# Redesigning a minibinder for an Anaeromyxobacter FMN-binding protein

The target is an FMN-binding protein from Anaeromyxobacter, or possibly one domain of it.

Target sequence: MARALLMGLATAAALAAGGAAAGEAGPAPAKDEAVVRSAFPGTERVEVRDVLLTDPMVERIERLARARVKERLVTFYTARRGGQVLGYAVIHSHVVRTKRETLLLAFEPDGRIRKVTVLAFLEPQEYRPPERWLRQLEGKGPADRLAVGDDLAPITGATLSARGIAEESRWLLQALRETAGARP

Starting binder: MDDELIEEIIKFIRKVRKKFGPIESFDNPEFAELVQELNKAIQKKDDKKVKKTLKELKKLYKKLKKKK

Folding the sequences together gives this model.
């Protein structure tokens, strides 16, 4: 009785708080749209929504991704052509060593990684993973390790950057699954 | 954190990205540091720190908006 009521209250509170729909879905600003269009040829419009991850969501994401969730407010973009979802995207910044980089993570409608692009890189260029390395992420999904030294090759001189991108990709992939309804 | 504070944060972050774009929004080091502090406060559920940091971010945003 008490346990079921607590779970019910927690679930209702999360829904009532609007975590999954905290921001109204709507047209992406023009600058956001331009970035997302670069990953989805044929896009007619880009929608944006903001999601606040709940405690249960974070717990599942961290377990499945083997990575820490570093922020609870995540912004998802949806690229559309007519009624068709072409895919989803996240524009994500994180610290590499001491400086930030900004990634475009593009996902297929089923949630597999379509492409990861470095949009901005503030560390010295020698630490920037080459395009060839980034292509290893393409096609990866929730069953993949997404780990340097496992299913992703290391990069001499840029291993910290590679590991950072892998880690961020792992938890953002799982966050998409928790919130956008993307299915394998 | 209550629904009103969540909505305030989302509204502000959307305003910043609309003004500066999703790449350039965090180019300013002081602004990026405050965003990081905001994220940490949210993670810790420290509502006092969330409100304080958001106020500092809004103040800095107004200064950056004038320069750009």
């Amino acid at each position: 009785m008490a346990r079921a009521l607590l779970m019910g209250l927690a679930t209702a509170a999360a829904l009532a708080a609007g975590g999954a729909a905290a921001g109204e879905a709507g047209p992406a600003p023009a600058k956001d749209e331009a970035v997302v269009r670069s990953a989805f040829p044929g896009t007619e419009r880009v929608e944006v929504r903001d999601v606040l991850l709940t405690d249960p969501m974070v717990e599942r994401i961290e377990r499945l991704a083997r990575a820490r969730v570093k922020e609870r407010l995540v912004t998802f973009y949806t690229a559309r052509r007519g009624g068709q979802v072409l895919g989803y995207a996240v524009i994500h910044s994180h610290v590499v060593r001491t400086k930030r980089e900004t990634l475009l993570l593009a996902f297929e409608p089923d949630g597999r990684i379509r492409k990861v692009t470095v949009l901005a890189f503030l560390e010295p260029q020698e630490y920037r993973p080459p395009e060839r390395w980034l292509r290893q992420l393409e096609g990866k999904g929730p069953a993949d390790r997404l780990a340097v030294g496992d299913d992703l090759a290391p990069i001499t001189g840029a291993t910290l950057s590679a590991r950072g991108i892998a880690e961020e990709s792992r938890w953002l992939l799982q966050a998409l699954r928790e919130t956008a309804g993307a299915r394998p | 954190m209550d629904d009103e504070l969540i909505e305030e944060i989302i509204k502000f972050i959307r305003k910043v990205r609309k003004k500066f774009g999703p790449i350039e929004s965090f180019d300013n080091p002081e602004f990026a540091e405050l965003v990081q502090e905001l994220n940490k406060a949210i993670q810790k559920k420290d509502d006092k720190k969330v409100k304080k940091t958001l106020k500092e971010l809004k103040k800095l945003y107004k200064k950056l908006k004038k320069k750009k």

Every structure and binding outcome described here comes from computation rather than experiment.

Round 1. Arg14Lys and Arg17Tyr replace two arginines on the binder's first helix, both of which form salt bridges with target Asp50. The binder bearing them is predicted to engage the target far less tightly than the running best, here the starting design. No reliable pose emerges. Tyrosine has no positive charge and lysine has a shorter reach, so the pairing with Asp50 may suffer.

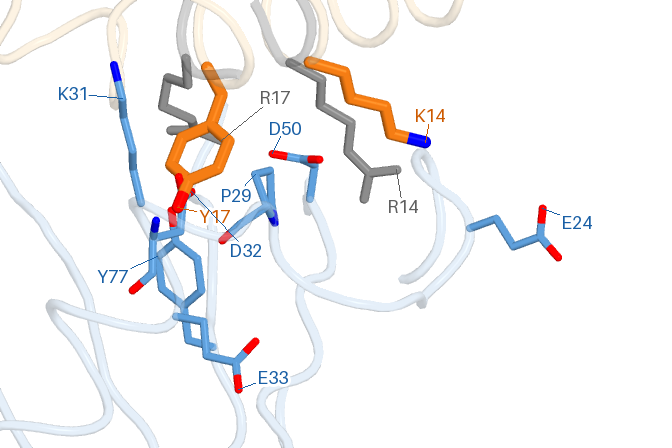
Arg14Lys and Arg17Tyr laid onto the earlier pose near target Glu24, Pro29 and Asp50, with old side chains gray, new ones orange and target residues blue. In every panel, a dashed line is a polar contact in that particular model; the text counts only contacts that most of the models share.

Round 2. Arg14Tyr and Arg17Val change the same pair, which also hydrogen-bond to the target's Glu24 backbone and Thr75, respectively. With these in place, predicted binding falls steeply, and the model cannot place the binder with confidence. Neither replacement can balance the charge of Asp50, a likely cause.

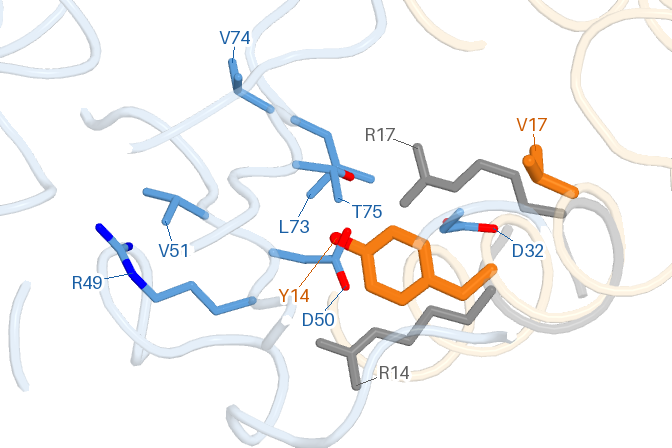
Arg14Tyr and Arg17Val laid onto the earlier pose near target Asp50, Leu73 and Thr75.

Round 3. Asp3Asn and Ile6Val alter the start of the first helix, where Asp3 has no lasting target contact and Ile6 rests on target Leu52. Versus the running best, the pair is predicted to bind about equally well. Valine still reaches Leu52, so the lost methyl group seems to matter little. Neither change is kept.

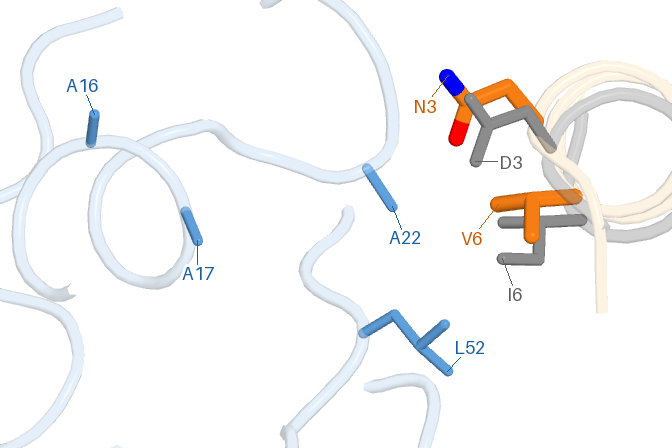
Asp3Asn and Ile6Val, with target Ala16, Ala17, Ala22 and Leu52.

Round 4. Ile13Asn and Lys18Asn lie farther along that helix. Ile13 only grazes target Leu73, while Lys18 lies against target Pro29. The binder bearing both is predicted to engage the target more tightly, and it becomes the running best. The asparagines make only glancing contacts, but binder Arg14 now packs against target Pro29 and Val48, and Arg17 against Pro29, although Arg17 gives up its salt bridge. This repacking may account for the gain.

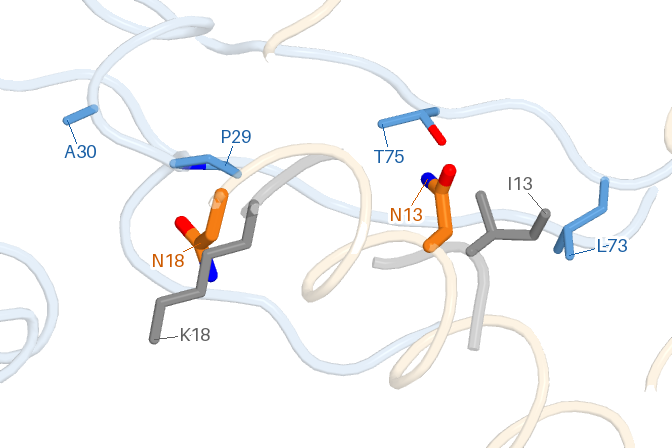
Ile13Asn and Lys18Asn, with target Pro29, Ala30, Leu73 and Thr75.

Round 5. Ile10Phe changes a first-helix residue touching target Asp50. On the second helix, Pro22Gln, Ile23Leu and Phe26Val replace residues that meet the target at Lys31, Asp32 and Ile91, at Leu119, and at Ser93, respectively. With all four in place, predicted binding rises, and they are carried forward.

The pose shifts. Phe10 spreads across target Ala21 to Gly23, Asp50 to Leu52, and Leu73, while binder Asn13 gains a hydrogen bond to Asp50 and Arg14 loses its salt bridge. The new second-helix residues touch little. A broad ring suits this largely nonpolar patch and plausibly helps, though its contribution is not isolated.

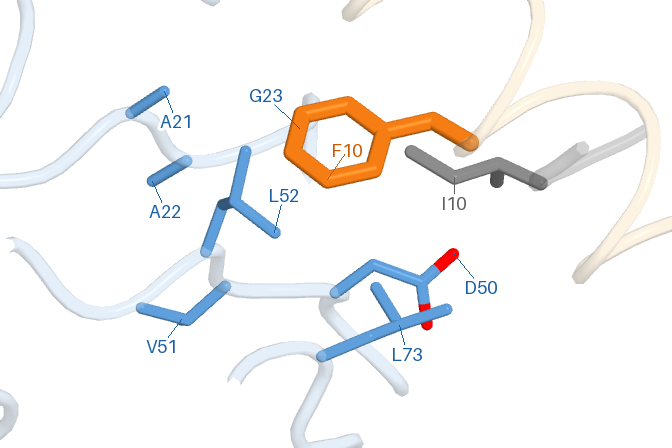
Ile10Phe, with target Ala21 to Gly23, Asp50 to Leu52, and Leu73.

Round 6. Phe10Ile, Asn13Gln, Arg17Tyr and Gln43Tyr come together. Phe10 covers the patch just described, Asn13 hydrogen-bonds to target Asp50 and Thr75, Arg17 again pairs with Asp50, and Gln43 brushes target Val69 and Arg72. Versus the running best, this set is predicted to bind much worse, with no dependable pose. Disturbing three neighbors of Asp50 at once probably undermines the first helix's hold.

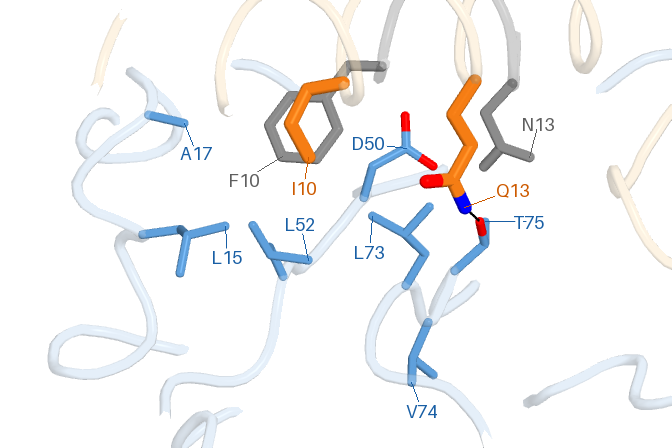
Phe10Ile and Asn13Gln, with target Asp50, Leu52, Leu73 and Thr75.

Round 7. Arg14Lys is paired with Asp27Ser. Arg14 now only skims target Asp50, and Asp27, on the second helix, has no stable partner. The binder bearing these changes is predicted to engage the target more tightly and becomes the running best. Lys14 remains peripheral, but Ser27 hydrogen-bonds to target Thr102. Binder Gln22 also settles against target Thr75 and Tyr77 and gains a backbone hydrogen bond with Asp32. A small, neutral hydroxyl may let the second helix sit better than a carboxylate does.

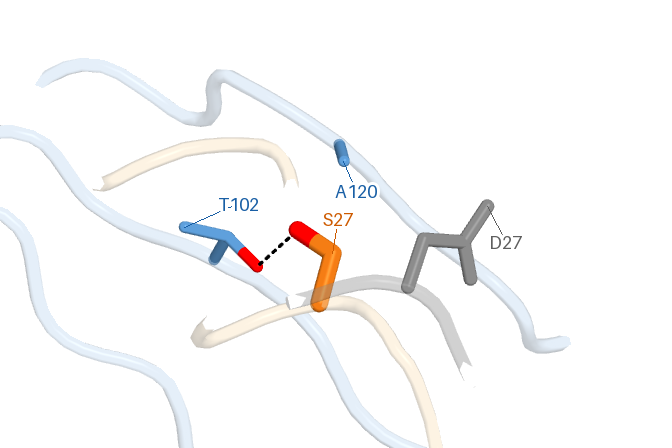
Asp27Ser, with the old binder laid onto the new pose beside target Thr102 and Ala120.

Round 8. Ile6Val and Phe10His alter residues packed around target Ala21 and Leu52. Ser27Asn changes the partner of target Thr102, and Asn39Tyr replaces a third-helix residue that hydrogen-bonds to the target backbone at Arg72 and Leu73. With these in place, predicted binding drops sharply and the pose becomes uncertain. Valine was tolerated earlier, so suspicion falls more on the polar histidine in a nonpolar patch and on the disturbed hydrogen bonds.

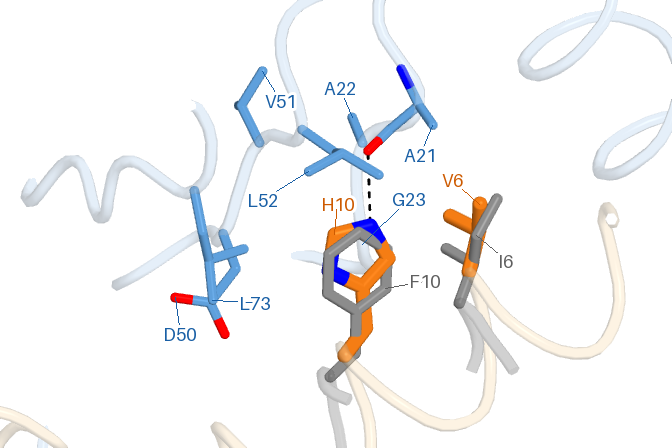
Phe10His and Ile6Val, with target Ala21, Ala22, Leu52 and Leu73.

Round 9. Glu7Gln and Asp47Glu, on the first and fourth helices, replace residues with no persistent target contact. Versus the running best, the pair is expected to bind about equally well. The replacements also stay clear of the target, which likely explains the indifference. Neither is retained.

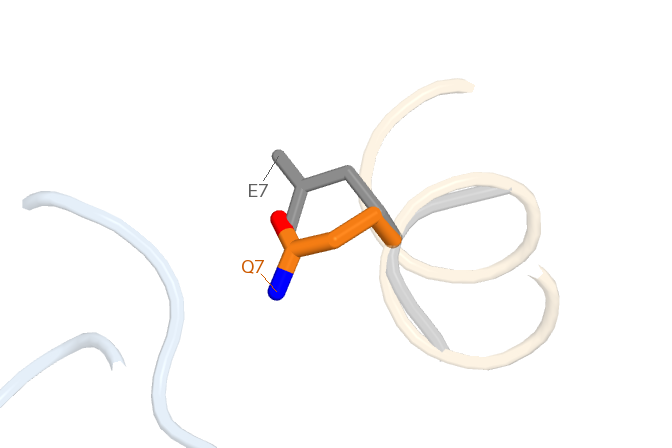
Glu7Gln, with no target residue near enough to be drawn.

Round 10. Arg17Asn shortens the side chain that lies on target Pro29 and Val48 and pairs with Asp50. Asn39Leu replaces the amide bonded to the target backbone. The binder bearing both is predicted to engage the target far less tightly, and no credible pose is found. Asparagine cannot form the salt bridge, nor can leucine's side chain form hydrogen bonds, so either loss could be responsible.

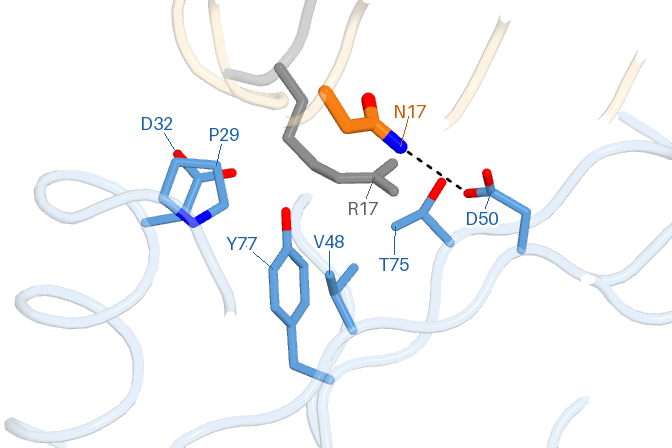
Arg17Asn, with target Pro29, Val48, Asp50 and Thr75.

Round 11. Ile6Leu and Phe10Leu reshape the packing around target Leu52. Gln22Tyr enlarges a residue resting on target Thr75, Tyr77 and Ile91, and Asn39Arg lengthens the one beside target Glu71 and Arg72. With these in place, predicted binding falls heavily, leaving no trustworthy pose. Leucine may cover less than the Phe10 ring, and the larger residues may crowd their sites.

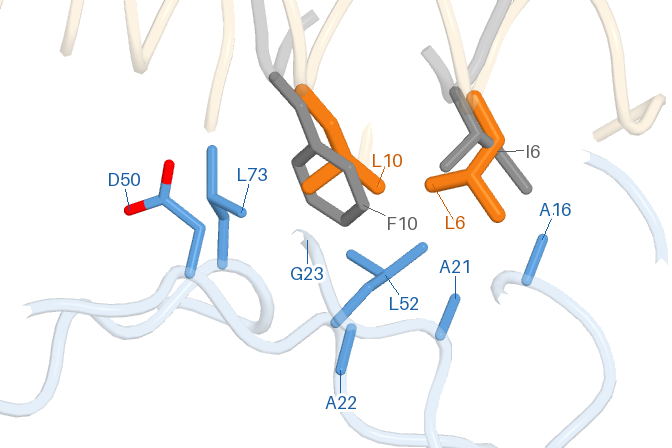
Phe10Leu and Ile6Leu, with target Ala21, Asp50, Leu52 and Leu73.

Round 12. Asp3Glu changes a residue away from the interface, and Gln43Ala trims one on the third helix that leans on target Arg72. Versus the running best, the pair is predicted to bind about as well and is not adopted. Alanine still touches Arg72, suggesting that the glutamine amide adds little.

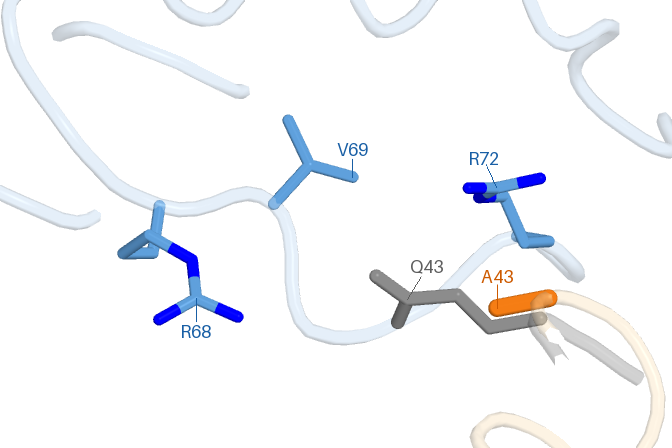
Gln43Ala, with target Arg68, Val69 and Arg72.

Round 13. Asn18His and Phe20Trp change residues that lightly touch target Pro29 and Lys31, respectively. Glu24Asp shortens a salt-bridge partner of Lys31, and Val26Ala trims a residue that now packs against target Ser93 and shares a backbone hydrogen bond with it. The binder bearing all four is predicted to engage the target far less tightly. The salt bridge survives, but His18 and Trp20 offer little, and Ala26 scarcely reaches Ser93. Binder Asn13 also loses its hydrogen bond to target Thr75. Loosening along both helices may explain the decline.

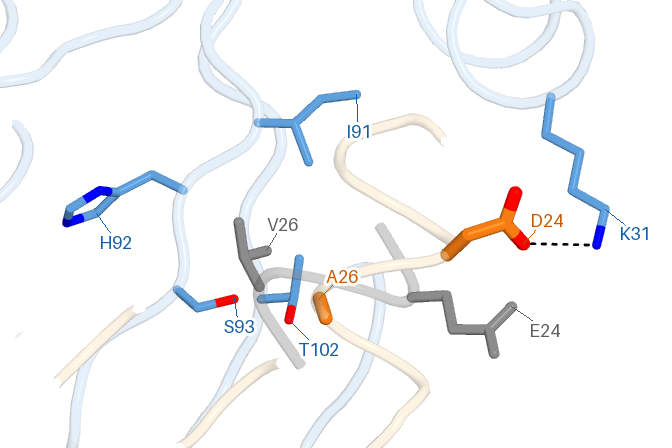
Val26Ala and Glu24Asp, with target Lys31, Ser93 and Thr102.

Round 14. Leu23Phe and Val26Phe enlarge second-helix residues, the former now lying on target Thr102 and Leu119 and the latter on Ser93. Asn39Asp and Gln43Tyr alter the contacts around target Glu71 and Arg72. With these in place, predicted binding falls a long way. Phe23 additionally reaches target Ala120, and Tyr43 hydrogen-bonds to target Glu62. However, Asp39 loses the bonds to the target backbone and puts a negative charge beside Glu71, while binder Val26 and Ser27 positions lose their hydrogen bonds to Ser93 and Thr102. These costs probably outweigh the added contact.

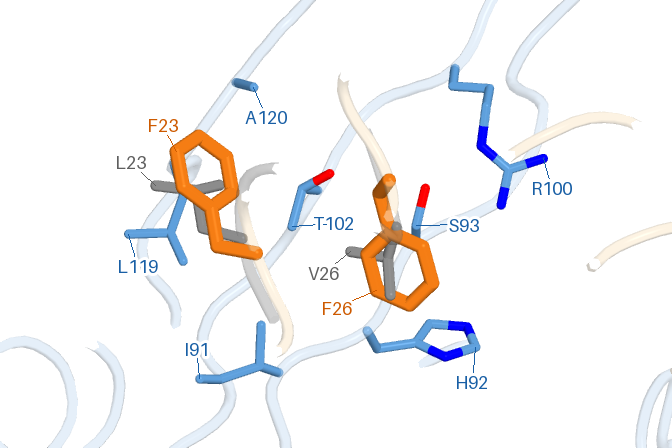
Leu23Phe and Val26Phe, with target Ser93, Thr102, Leu119 and Ala120.

Round 15. Arg17Tyr, Val26Asp, Ser27Thr and Ala32Tyr replace residues that meet target Asp50, Ser93, Thr102 and Arg100, respectively. Versus the running best, the set is predicted to bind far worse. Tyr17 keeps its packing but trades the salt bridge for a hydrogen bond, and Thr27 exchanges the Thr102 bond for a backbone bond with Arg100. Asp26 and Tyr32 both contact Ser93 and Arg100. The lost charge pair may matter, but the contacts do not explain so large a drop.

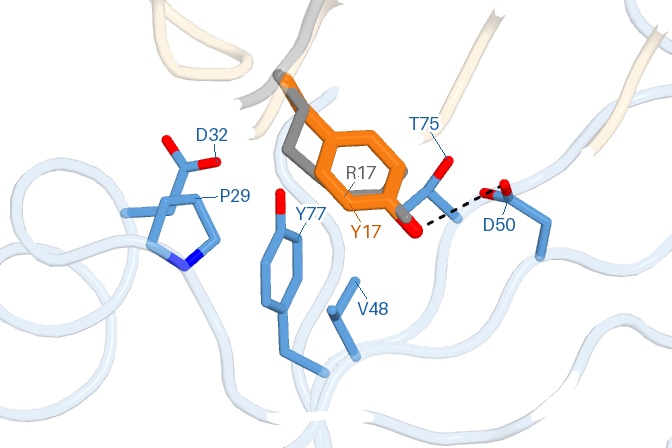
Arg17Tyr, with target Pro29, Val48, Asp50 and Thr75.

Round 16. Arg17Glu and Glu24Ser replace the salt-bridge partners of target Asp50 and Lys31. Phe20Ser removes a ring that grazes Lys31, and Gln22Met changes the residue against target Thr75, Tyr77 and Ile91. The binder bearing these is predicted to engage the target far less tightly and has no convincing pose. Neither salt bridge remains possible, and Glu17 would likely repel Asp50.

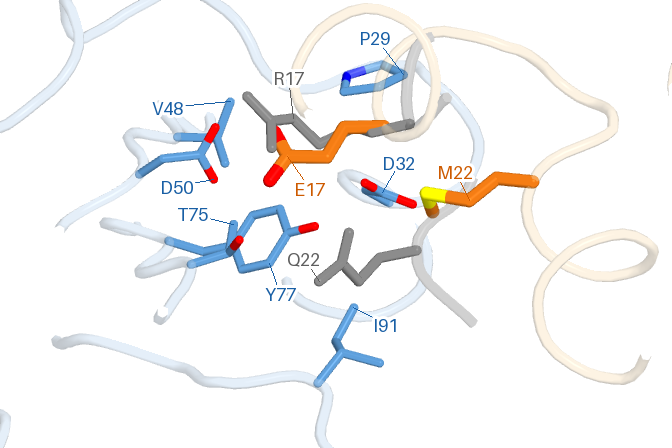
Arg17Glu and Gln22Met laid onto the earlier pose near target Asp50, Thr75, Tyr77 and Ile91.

Round 17. Phe12Val changes a first-helix residue without a regular target contact, while Gln43Ala trims the neighbor of target Arg72. With these in place, predicted binding stays roughly level, and neither is kept. Ala43 again touches Arg72. Elsewhere, binder Gln36 gains a hydrogen bond to target Arg100, with no evident benefit.

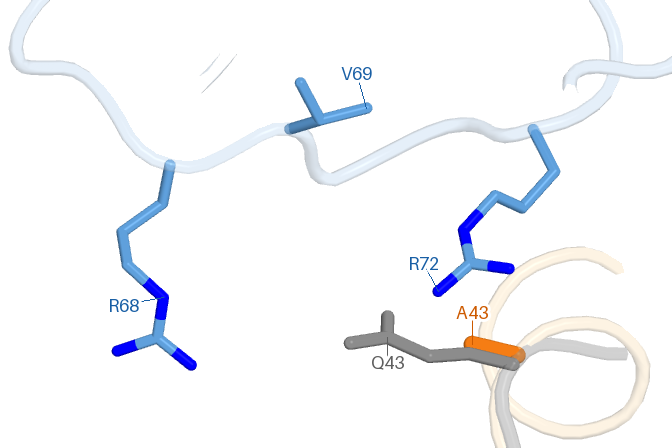
Gln43Ala, with target Arg68, Val69 and Arg72.

The best design overall comes from round 7 and carries Ile10Phe, Ile13Asn, Arg14Lys, Lys18Asn, Pro22Gln, Ile23Leu, Phe26Val and Asp27Ser. It has a confidently modelled interface and is predicted to bind far better than the starting design.

Final binder: MDDELIEEIFKFNKKVRNKFGQLESVSNPEFAELVQELNKAIQKKDDKKVKKTLKELKKLYKKLKKKK

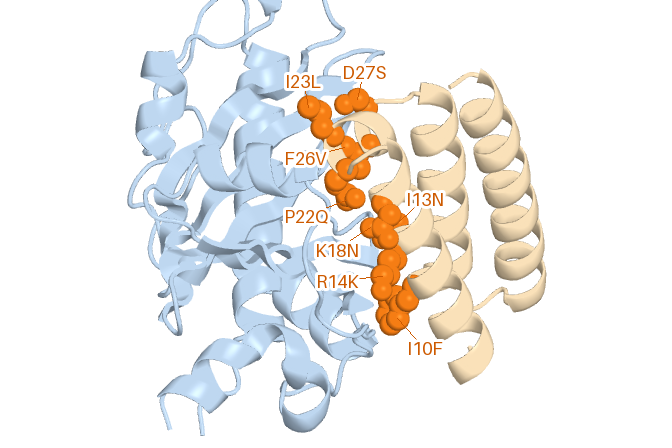
The final complex, with the target pale blue, the binder pale orange and side chains that differ from the start as orange spheres.

Because changes come in groups, the preferences at single positions are inferences. On the binder's first helix, the predictions favor a broad nonpolar ring at position 10, supported by aliphatic residues at 6 and 9, against the target patch around Ala21, Leu52 and Leu73. They also favor Asn13 and Arg17, which meet target Asp50 with a hydrogen bond and a positive charge.

On the second helix, they favor Gln22 against target Thr75, Tyr77 and Ile91, medium-sized aliphatic residues at 23 and 26, an acid at 24 for target Lys31, and a small hydroxyl at 27 for target Thr102. On the third, they favor Asn39, whose neutral amide bonds to the target backbone, with Ile42 packing nearby. Binder positions 3, 7, 12, 43 and 47 tolerate the modest or smaller substitutes tested in the level rounds.

The predictions argue against removing the charge at 17, shrinking Phe10, placing acids beside target Asp50 or Glu71, and adding bulk at the expense of established hydrogen bonds.